# A nanobody against an EscE/YscE/SsaE family co-chaperone

The starting design was a 120-residue nanobody (VHH) set against the helices of an EscE/YscE/SsaE family type III secretion system needle protein co-chaperone.

Target sequence: MTTNEHQRVMDELQALIDDTQQTLRRFETNGMDEQMPVDYEKLLDILDGAIKQQREHTQGMLSR

Starting design: QGQLVESGGGLVQPGGSLRLSCADAKSSFSFYDMGWYRQAPGKERELVARISTRGRTFYADFVKGRFTISRDNAKSTLYLQMNSLKPEDTAMYYCAKSLFSGKAEADKIWGQGTRVTVSA

The predicted pose of the binder on its target:
Amino acid sequence: MTTNEHQRVMDELQALIDDTQQTLRRFETNGMDEQMPVDYEKLLDILDGAIKQQREHTQGMLSR
Amino acid sequence: QGQLVESGGGLVQPGGSLRLSCADAKSSFSFYDMGWYRQAPGKERELVARISTRGRTFYADFVKGRFTISRDNAKSTLYLQMNSLKPEDTAMYYCAKSLFSGKAEADKIWGQGTRVTVSA
């Protein structure tokens, strides 16, 4: 994977992270975390997975 | 920005088949639940089928047995195999992605649509 491909994936993962965080804030503000606990947990899992993939891509770009 | 692109629509005779594709330009495809929706002129958009990130499927009652939804996460592509097509299936077909299944229609990410016409 080229540096440009890594950077594109990093940017796309950041967009997913941002969208997921905004959705989580809406859940918490509207009480949806209690009303829809399965969807809330799915959103937490998405956030964790996206952050983990972002760290792995950062490691790949920096490691030699 | 519209990053979902549908293809595979067209004109087909009753009883015919079409395979719709929906390509996601983003590498994040595997994180999203996906679905196919349709809208005939003068009607509200309606769910046709959906598929979860883990492959669990759901079909609207009117399409069970005729259509098959599938996804290929490696190709970032969603599919709808449509068999035994009827004139009532004539509509614009849209793909959509969402972070969770209860997300409102306005909050989903939508493609531009592909037209399916079923007529003699």

All structures and binding outcomes here came from computation, not experiment. Residues are numbered sequentially along each chain, without an antibody numbering scheme.

In the binder's CDR1 loop, K26 lay against target E12, to which S27 was hydrogen-bonded. S28, F31 and Y32 gathered around target L16, with F31 also reaching target I46, G49, A50 and Q53, while D33 formed a salt bridge with target K42. In CDR3, L99 rested on target D19, T20, L43 and I46, F100 covered target T23, F27, M36, D39 and L43, and D107 paired with target R26.

## S to N at position 101

With this change in place, the target was predicted to be engaged worse than by the starting design. Binder S101 had only grazed target D39, and the candidate had no reliable pose, so the contacts left the loss unexplained.

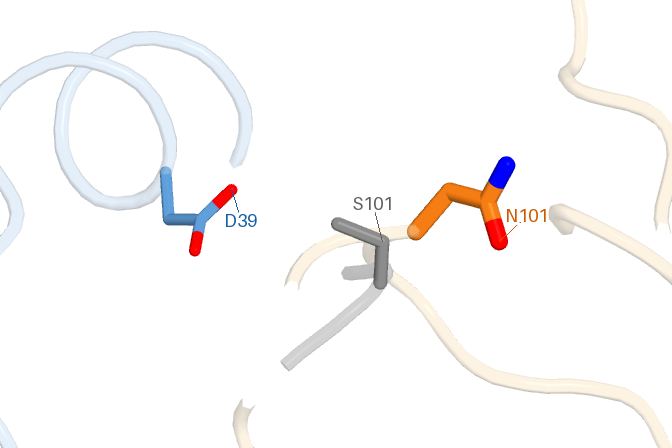
S to N at position 101, laid onto the earlier pose, with the old side chain in gray, the new in orange and target D39 in blue. Dashes in these pictures mark polar contacts in a single prediction; the description keeps to bonds found in a majority of the models.

## D to Q at position 33

Glutamine here was computed to be a strongly affinity-reducing change. Binder D33 had paired with target K42, and the candidate could not be placed with confidence. A neutral amide can form hydrogen bonds but no salt bridge, which suggested that the negative charge mattered.

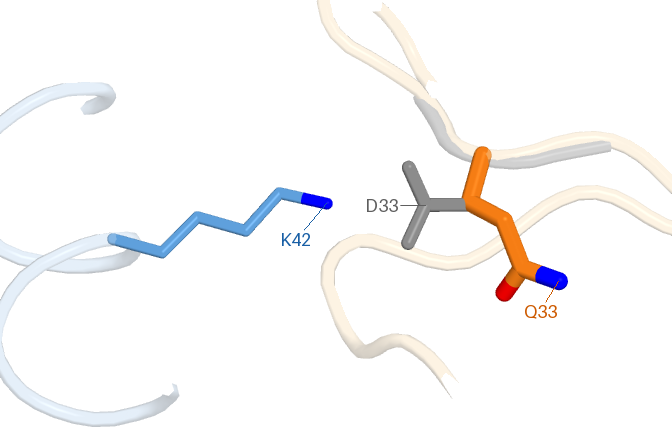
D to Q at position 33, laid onto the earlier pose, with target K42.

## D to Y at position 107

When introduced into this binder, tyrosine impaired predicted binding. The change removed the carboxylate that had paired with target R26, and no dependable pose emerged. Leaving that arginine without an acidic partner was a plausible cause.

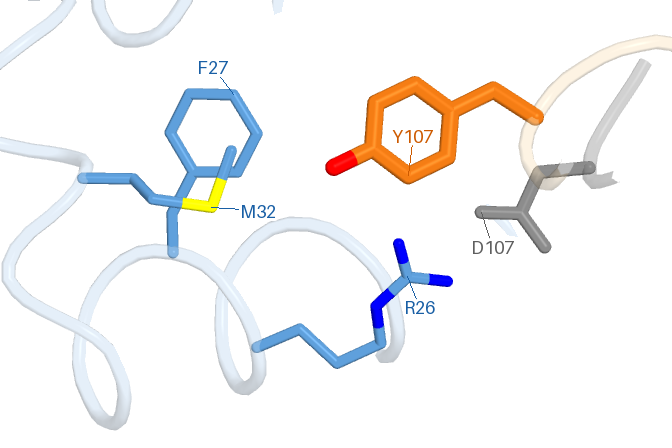
D to Y at position 107, laid onto the earlier pose, with target R26, F27 and M32.

## Y to I at position 32

Modelled binding under this change was severely impaired. Binder Y32 had leaned on target L16, whereas the candidate's placement was uncertain. Isoleucine is hydrophobic, but its short, branched shape may have been a poor substitute for the ring.

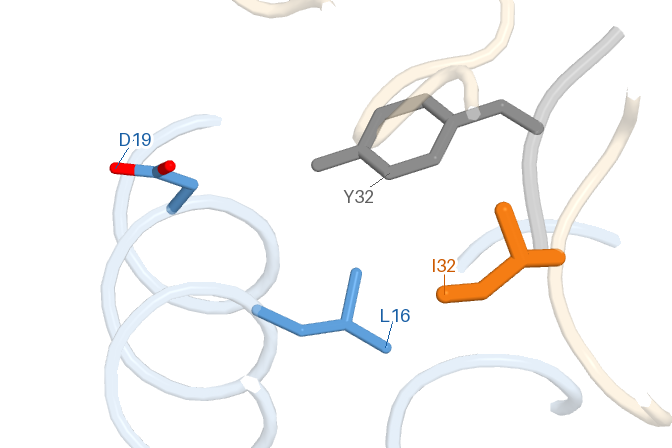
Y to I at position 32, with target L16 and D19.

## K to E at position 103

Introducing glutamate gave tighter predicted binding, and this candidate became the incumbent, the design on which further changes were made. Neither side chain held a steady contact with the target, and binder L99 lost touch with target T20, so the contacts did not explain the gain. The target's net negative charge may have favored an acid over a lysine.

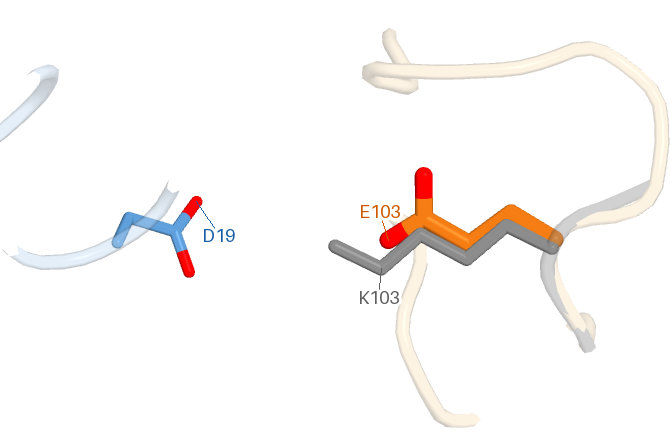
K to E at position 103, with target D19.

## S to T at position 28

With threonine in place, the target was predicted to be engaged far better than by the incumbent. Binder S28 had met only target L16, while T28 reached target E12 and L13 as well. Threonine keeps the hydroxyl and adds a methyl group, which probably filled space against the helix. The change was carried forward alongside E103.

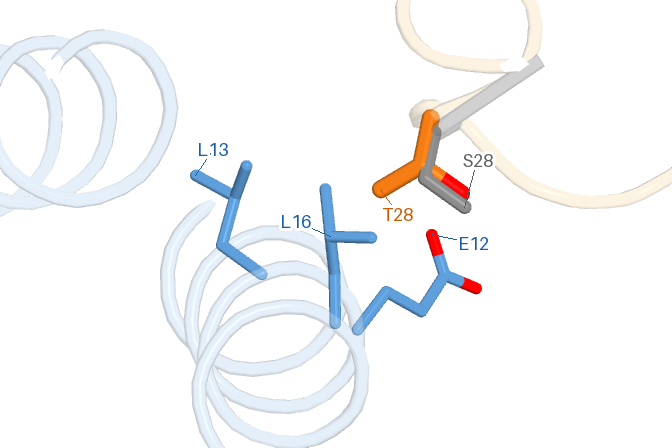
S to T at position 28, with target E12, L13 and L16.

## F to M at position 31

Methionine was modelled as a sharply affinity-reducing change. Binder F31 had spanned target L16, I46, G49, A50 and Q53, but M31 retained only L16. A flexible chain apparently could not bridge the helices as the flat ring had, and a contact gained between binder L99 and target D19 did not compensate.

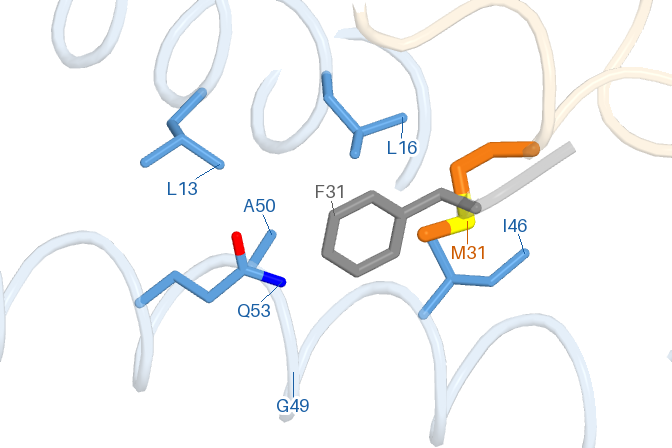
F to M at position 31, with target L13, L16, I46, G49, A50 and Q53.

## F to I at position 100

Placed in the incumbent, isoleucine weakened computed binding. Binder I100 kept target F27, D39 and L43 but gave up T23 and M36. Although binder L99 gained a backbone hydrogen bond to target K42, the smaller side chain seemed to cover too little of this largely nonpolar patch.

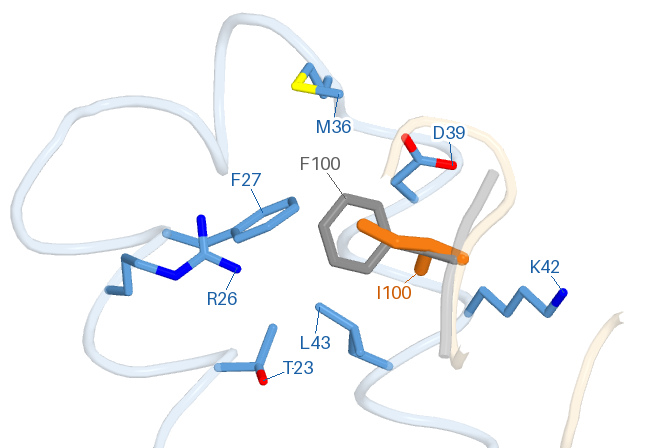
F to I at position 100, with target T23, R26, F27, M36, D39, K42 and L43.

## D to R at position 33

Predicted binding under this charge reversal was greatly impaired. The salt bridge to target K42 vanished, and binder R33 scarcely brushed the lysine. Together with the glutamine result, this pointed to a need for an acid that other polar side chains did not meet.

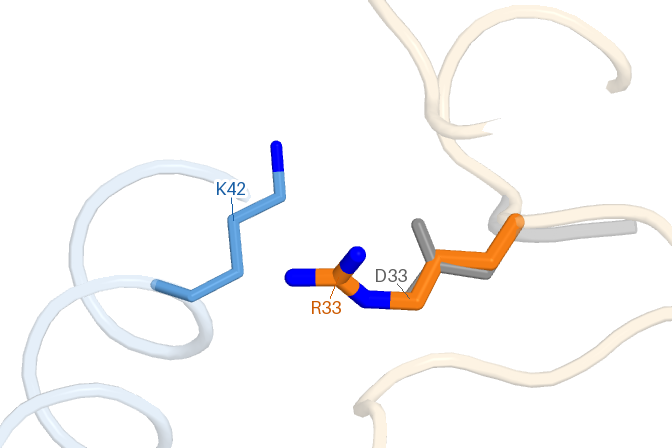
D to R at position 33, with target K42.

## D to R at position 107

Introducing arginine gave tighter modelled binding, and the candidate became the incumbent. By this stage binder D107 had only a marginal contact with target R26. R107 lay against R26 despite their like charges, while binder E103 gained a salt bridge to R26 and L99 regained target T20.

Arginine side chains can stack, particularly when a nearby carboxylate offsets their repulsion. The benefit may therefore have depended on E103, which the earlier tyrosine candidate had lacked, though R107 was never tried without it.

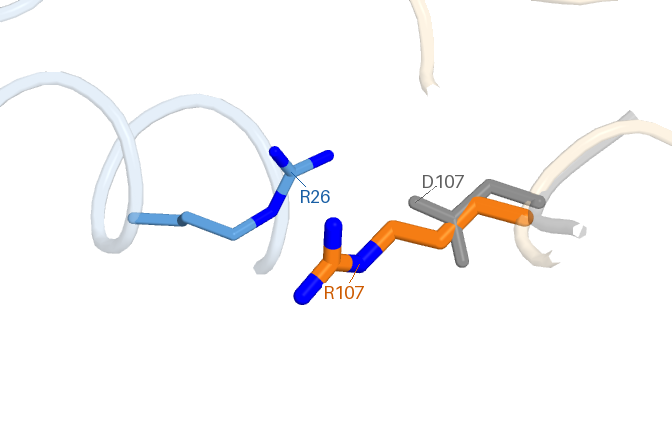
D to R at position 107, with target R26.

## T to E at position 53

With glutamate at this CDR2 position, the target was predicted to be engaged about as well as by the incumbent, which was retained. Binder T53 had hardly reached target K42, whereas E53 formed a salt bridge with it. The lysine already had a partner in binder D33, and a second acid perhaps repaid little more than the cost of shedding its water.

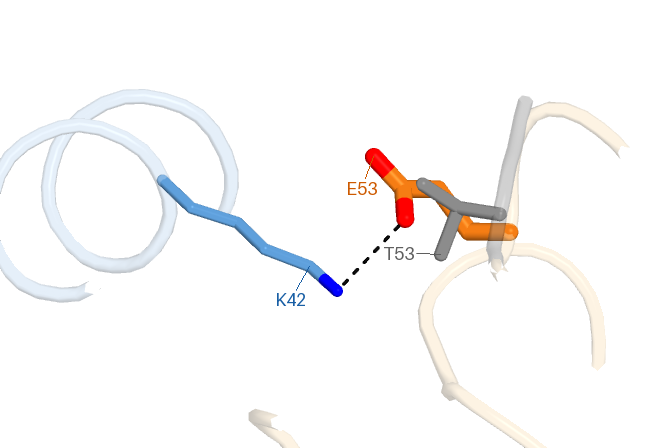
T to E at position 53, with target K42.

## F to T at position 31

Threonine here was computed to be an affinity-reducing change. Binder T31 held target L16 and I46 but fell short of G49, A50 and Q53. Binder T28 also lost target L13, and L99 lost target I46, suggesting that the ring had helped to seat other parts of the interface.

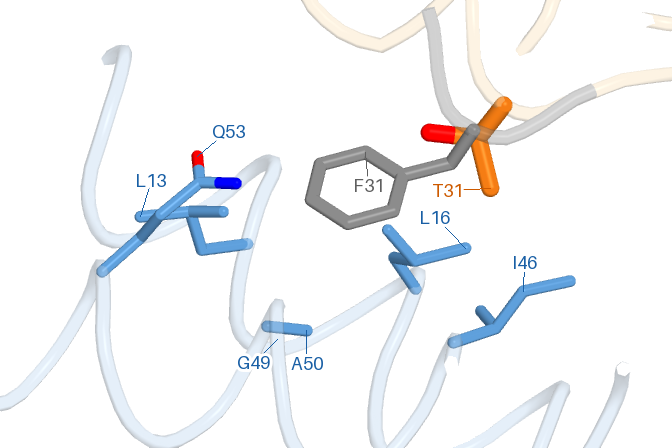
F to T at position 31, with target L13, L16, I46, G49, A50 and Q53.

## F to W at position 31

When introduced at this site, tryptophan had essentially no effect on predicted binding and was not kept. Like phenylalanine, it covered target L16, I46, G49, A50 and Q53. Elsewhere, binder F100 picked up target L43 while T28 lost target L13. An aromatic face appeared to be what counted, with no net reward for a larger one.

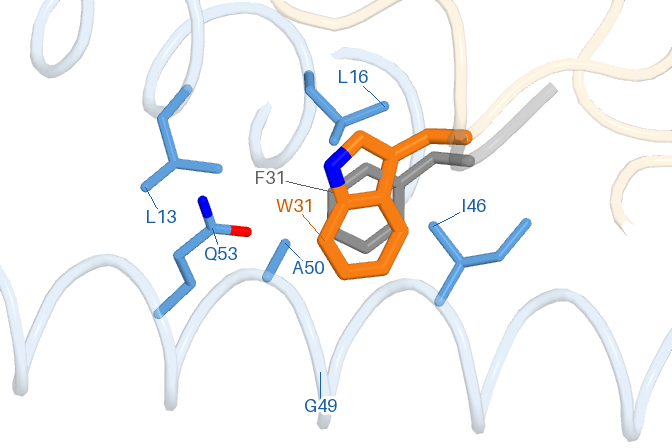
F to W at position 31, with target L13, L16, I46, G49, A50 and Q53.

## F to E at position 31

Computed binding under this change was heavily impaired. The broad contact of binder F31 gave way to a complex with no trustworthy pose. A carboxylate was probably ill suited to the nonpolar surface around target L16, I46 and A50.

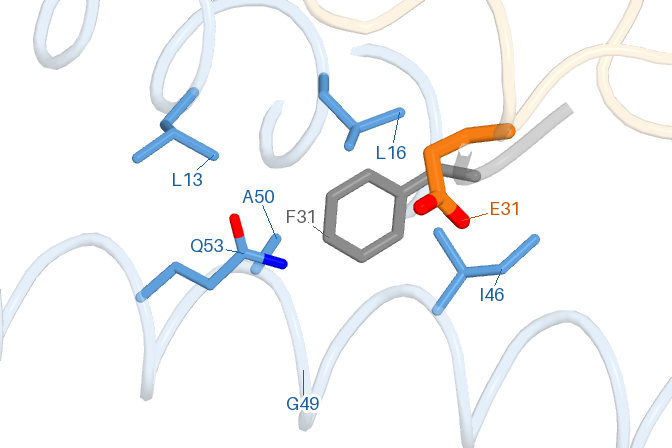
F to E at position 31, with target L13, L16, I46, G49, A50 and Q53.

## F to D at position 100

Introducing aspartate gave far looser predicted binding. In the incumbent, F100 had rested on target T23, F27 and D39. Binder D100 kept the latter two but lost T23 and brought a negative charge close to target D39. Repulsion likely compounded the loss of the ring.

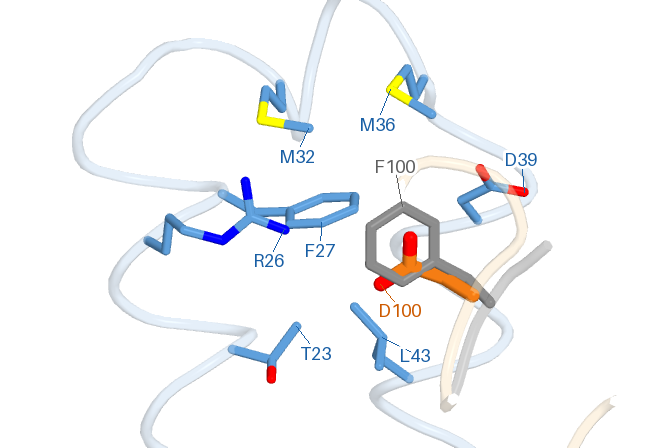
F to D at position 100, with target T23, R26, F27, M32, M36, D39 and L43.

## F to W at position 100

With tryptophan in place, modelled engagement of the target about matched that of the incumbent, which stood. Binder W100 retained target F27 and D39 and exchanged T23 for M32 and M36, while binder L99 lost target L43. The larger ring seemed to shift the packing without improving it.

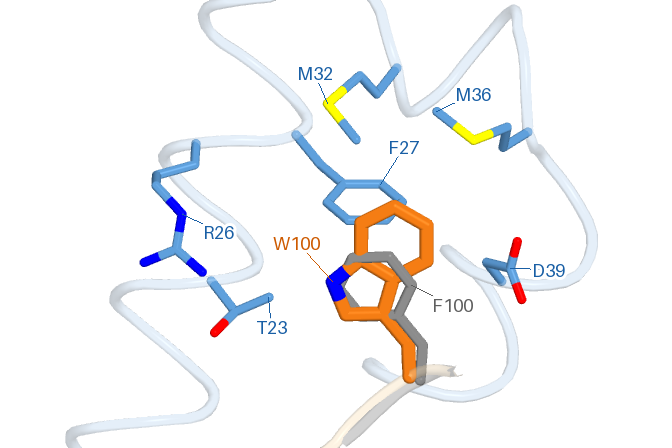
F to W at position 100, with target T23, R26, F27, M32, M36 and D39.

## The final design and the target's preferences

The best design carried S to T at position 28, K to E at position 103 and D to R at position 107. Its interface was modelled with confidence, and it was predicted to bind far better than the start.

Final sequence: QGQLVESGGGLVQPGGSLRLSCADAKSTFSFYDMGWYRQAPGKERELVARISTRGRTFYADFVKGRFTISRDNAKSTLYLQMNSLKPEDTAMYYCAKSLFSGEAEARKIWGQGTRVTVSA

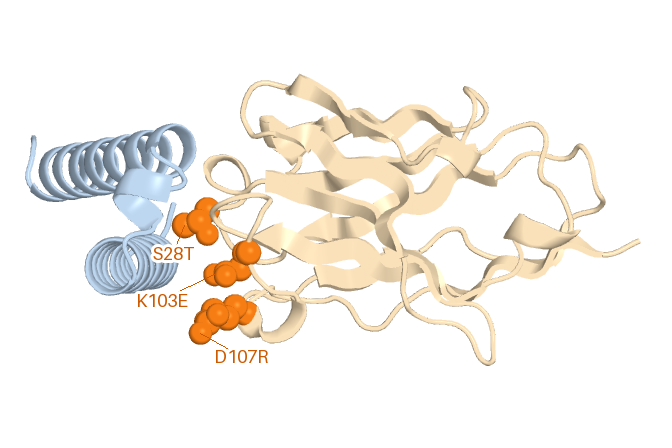
The whole final complex, with the target in pale blue, the binder in pale orange and the side chains that differ from the start as orange spheres.

The predictions favored an interface carried by CDR1 and CDR3, with aromatic side chains at binder positions 31 and 100. Phenylalanine or tryptophan served at either, the first site spanning the helices that bear target L16 and I46, the second lying on target F27. Around target L16, they preferred threonine to serine at binder position 28 and tyrosine to isoleucine at 32. Binder K26, S27 and L99 also made contacts but were never varied.

Among charges, the predictions favored aspartate at binder position 33 opposite target K42, with nothing gained from a second acid at 53, and binder E103 together with R107 around target R26. They disfavored nonaromatic replacements at positions 31 and 100, including large penalties for acids at both and methionine at 31. Also to be avoided were loss of the acid at 33 and, at least in the starting design, asparagine at 101 and tyrosine at 107.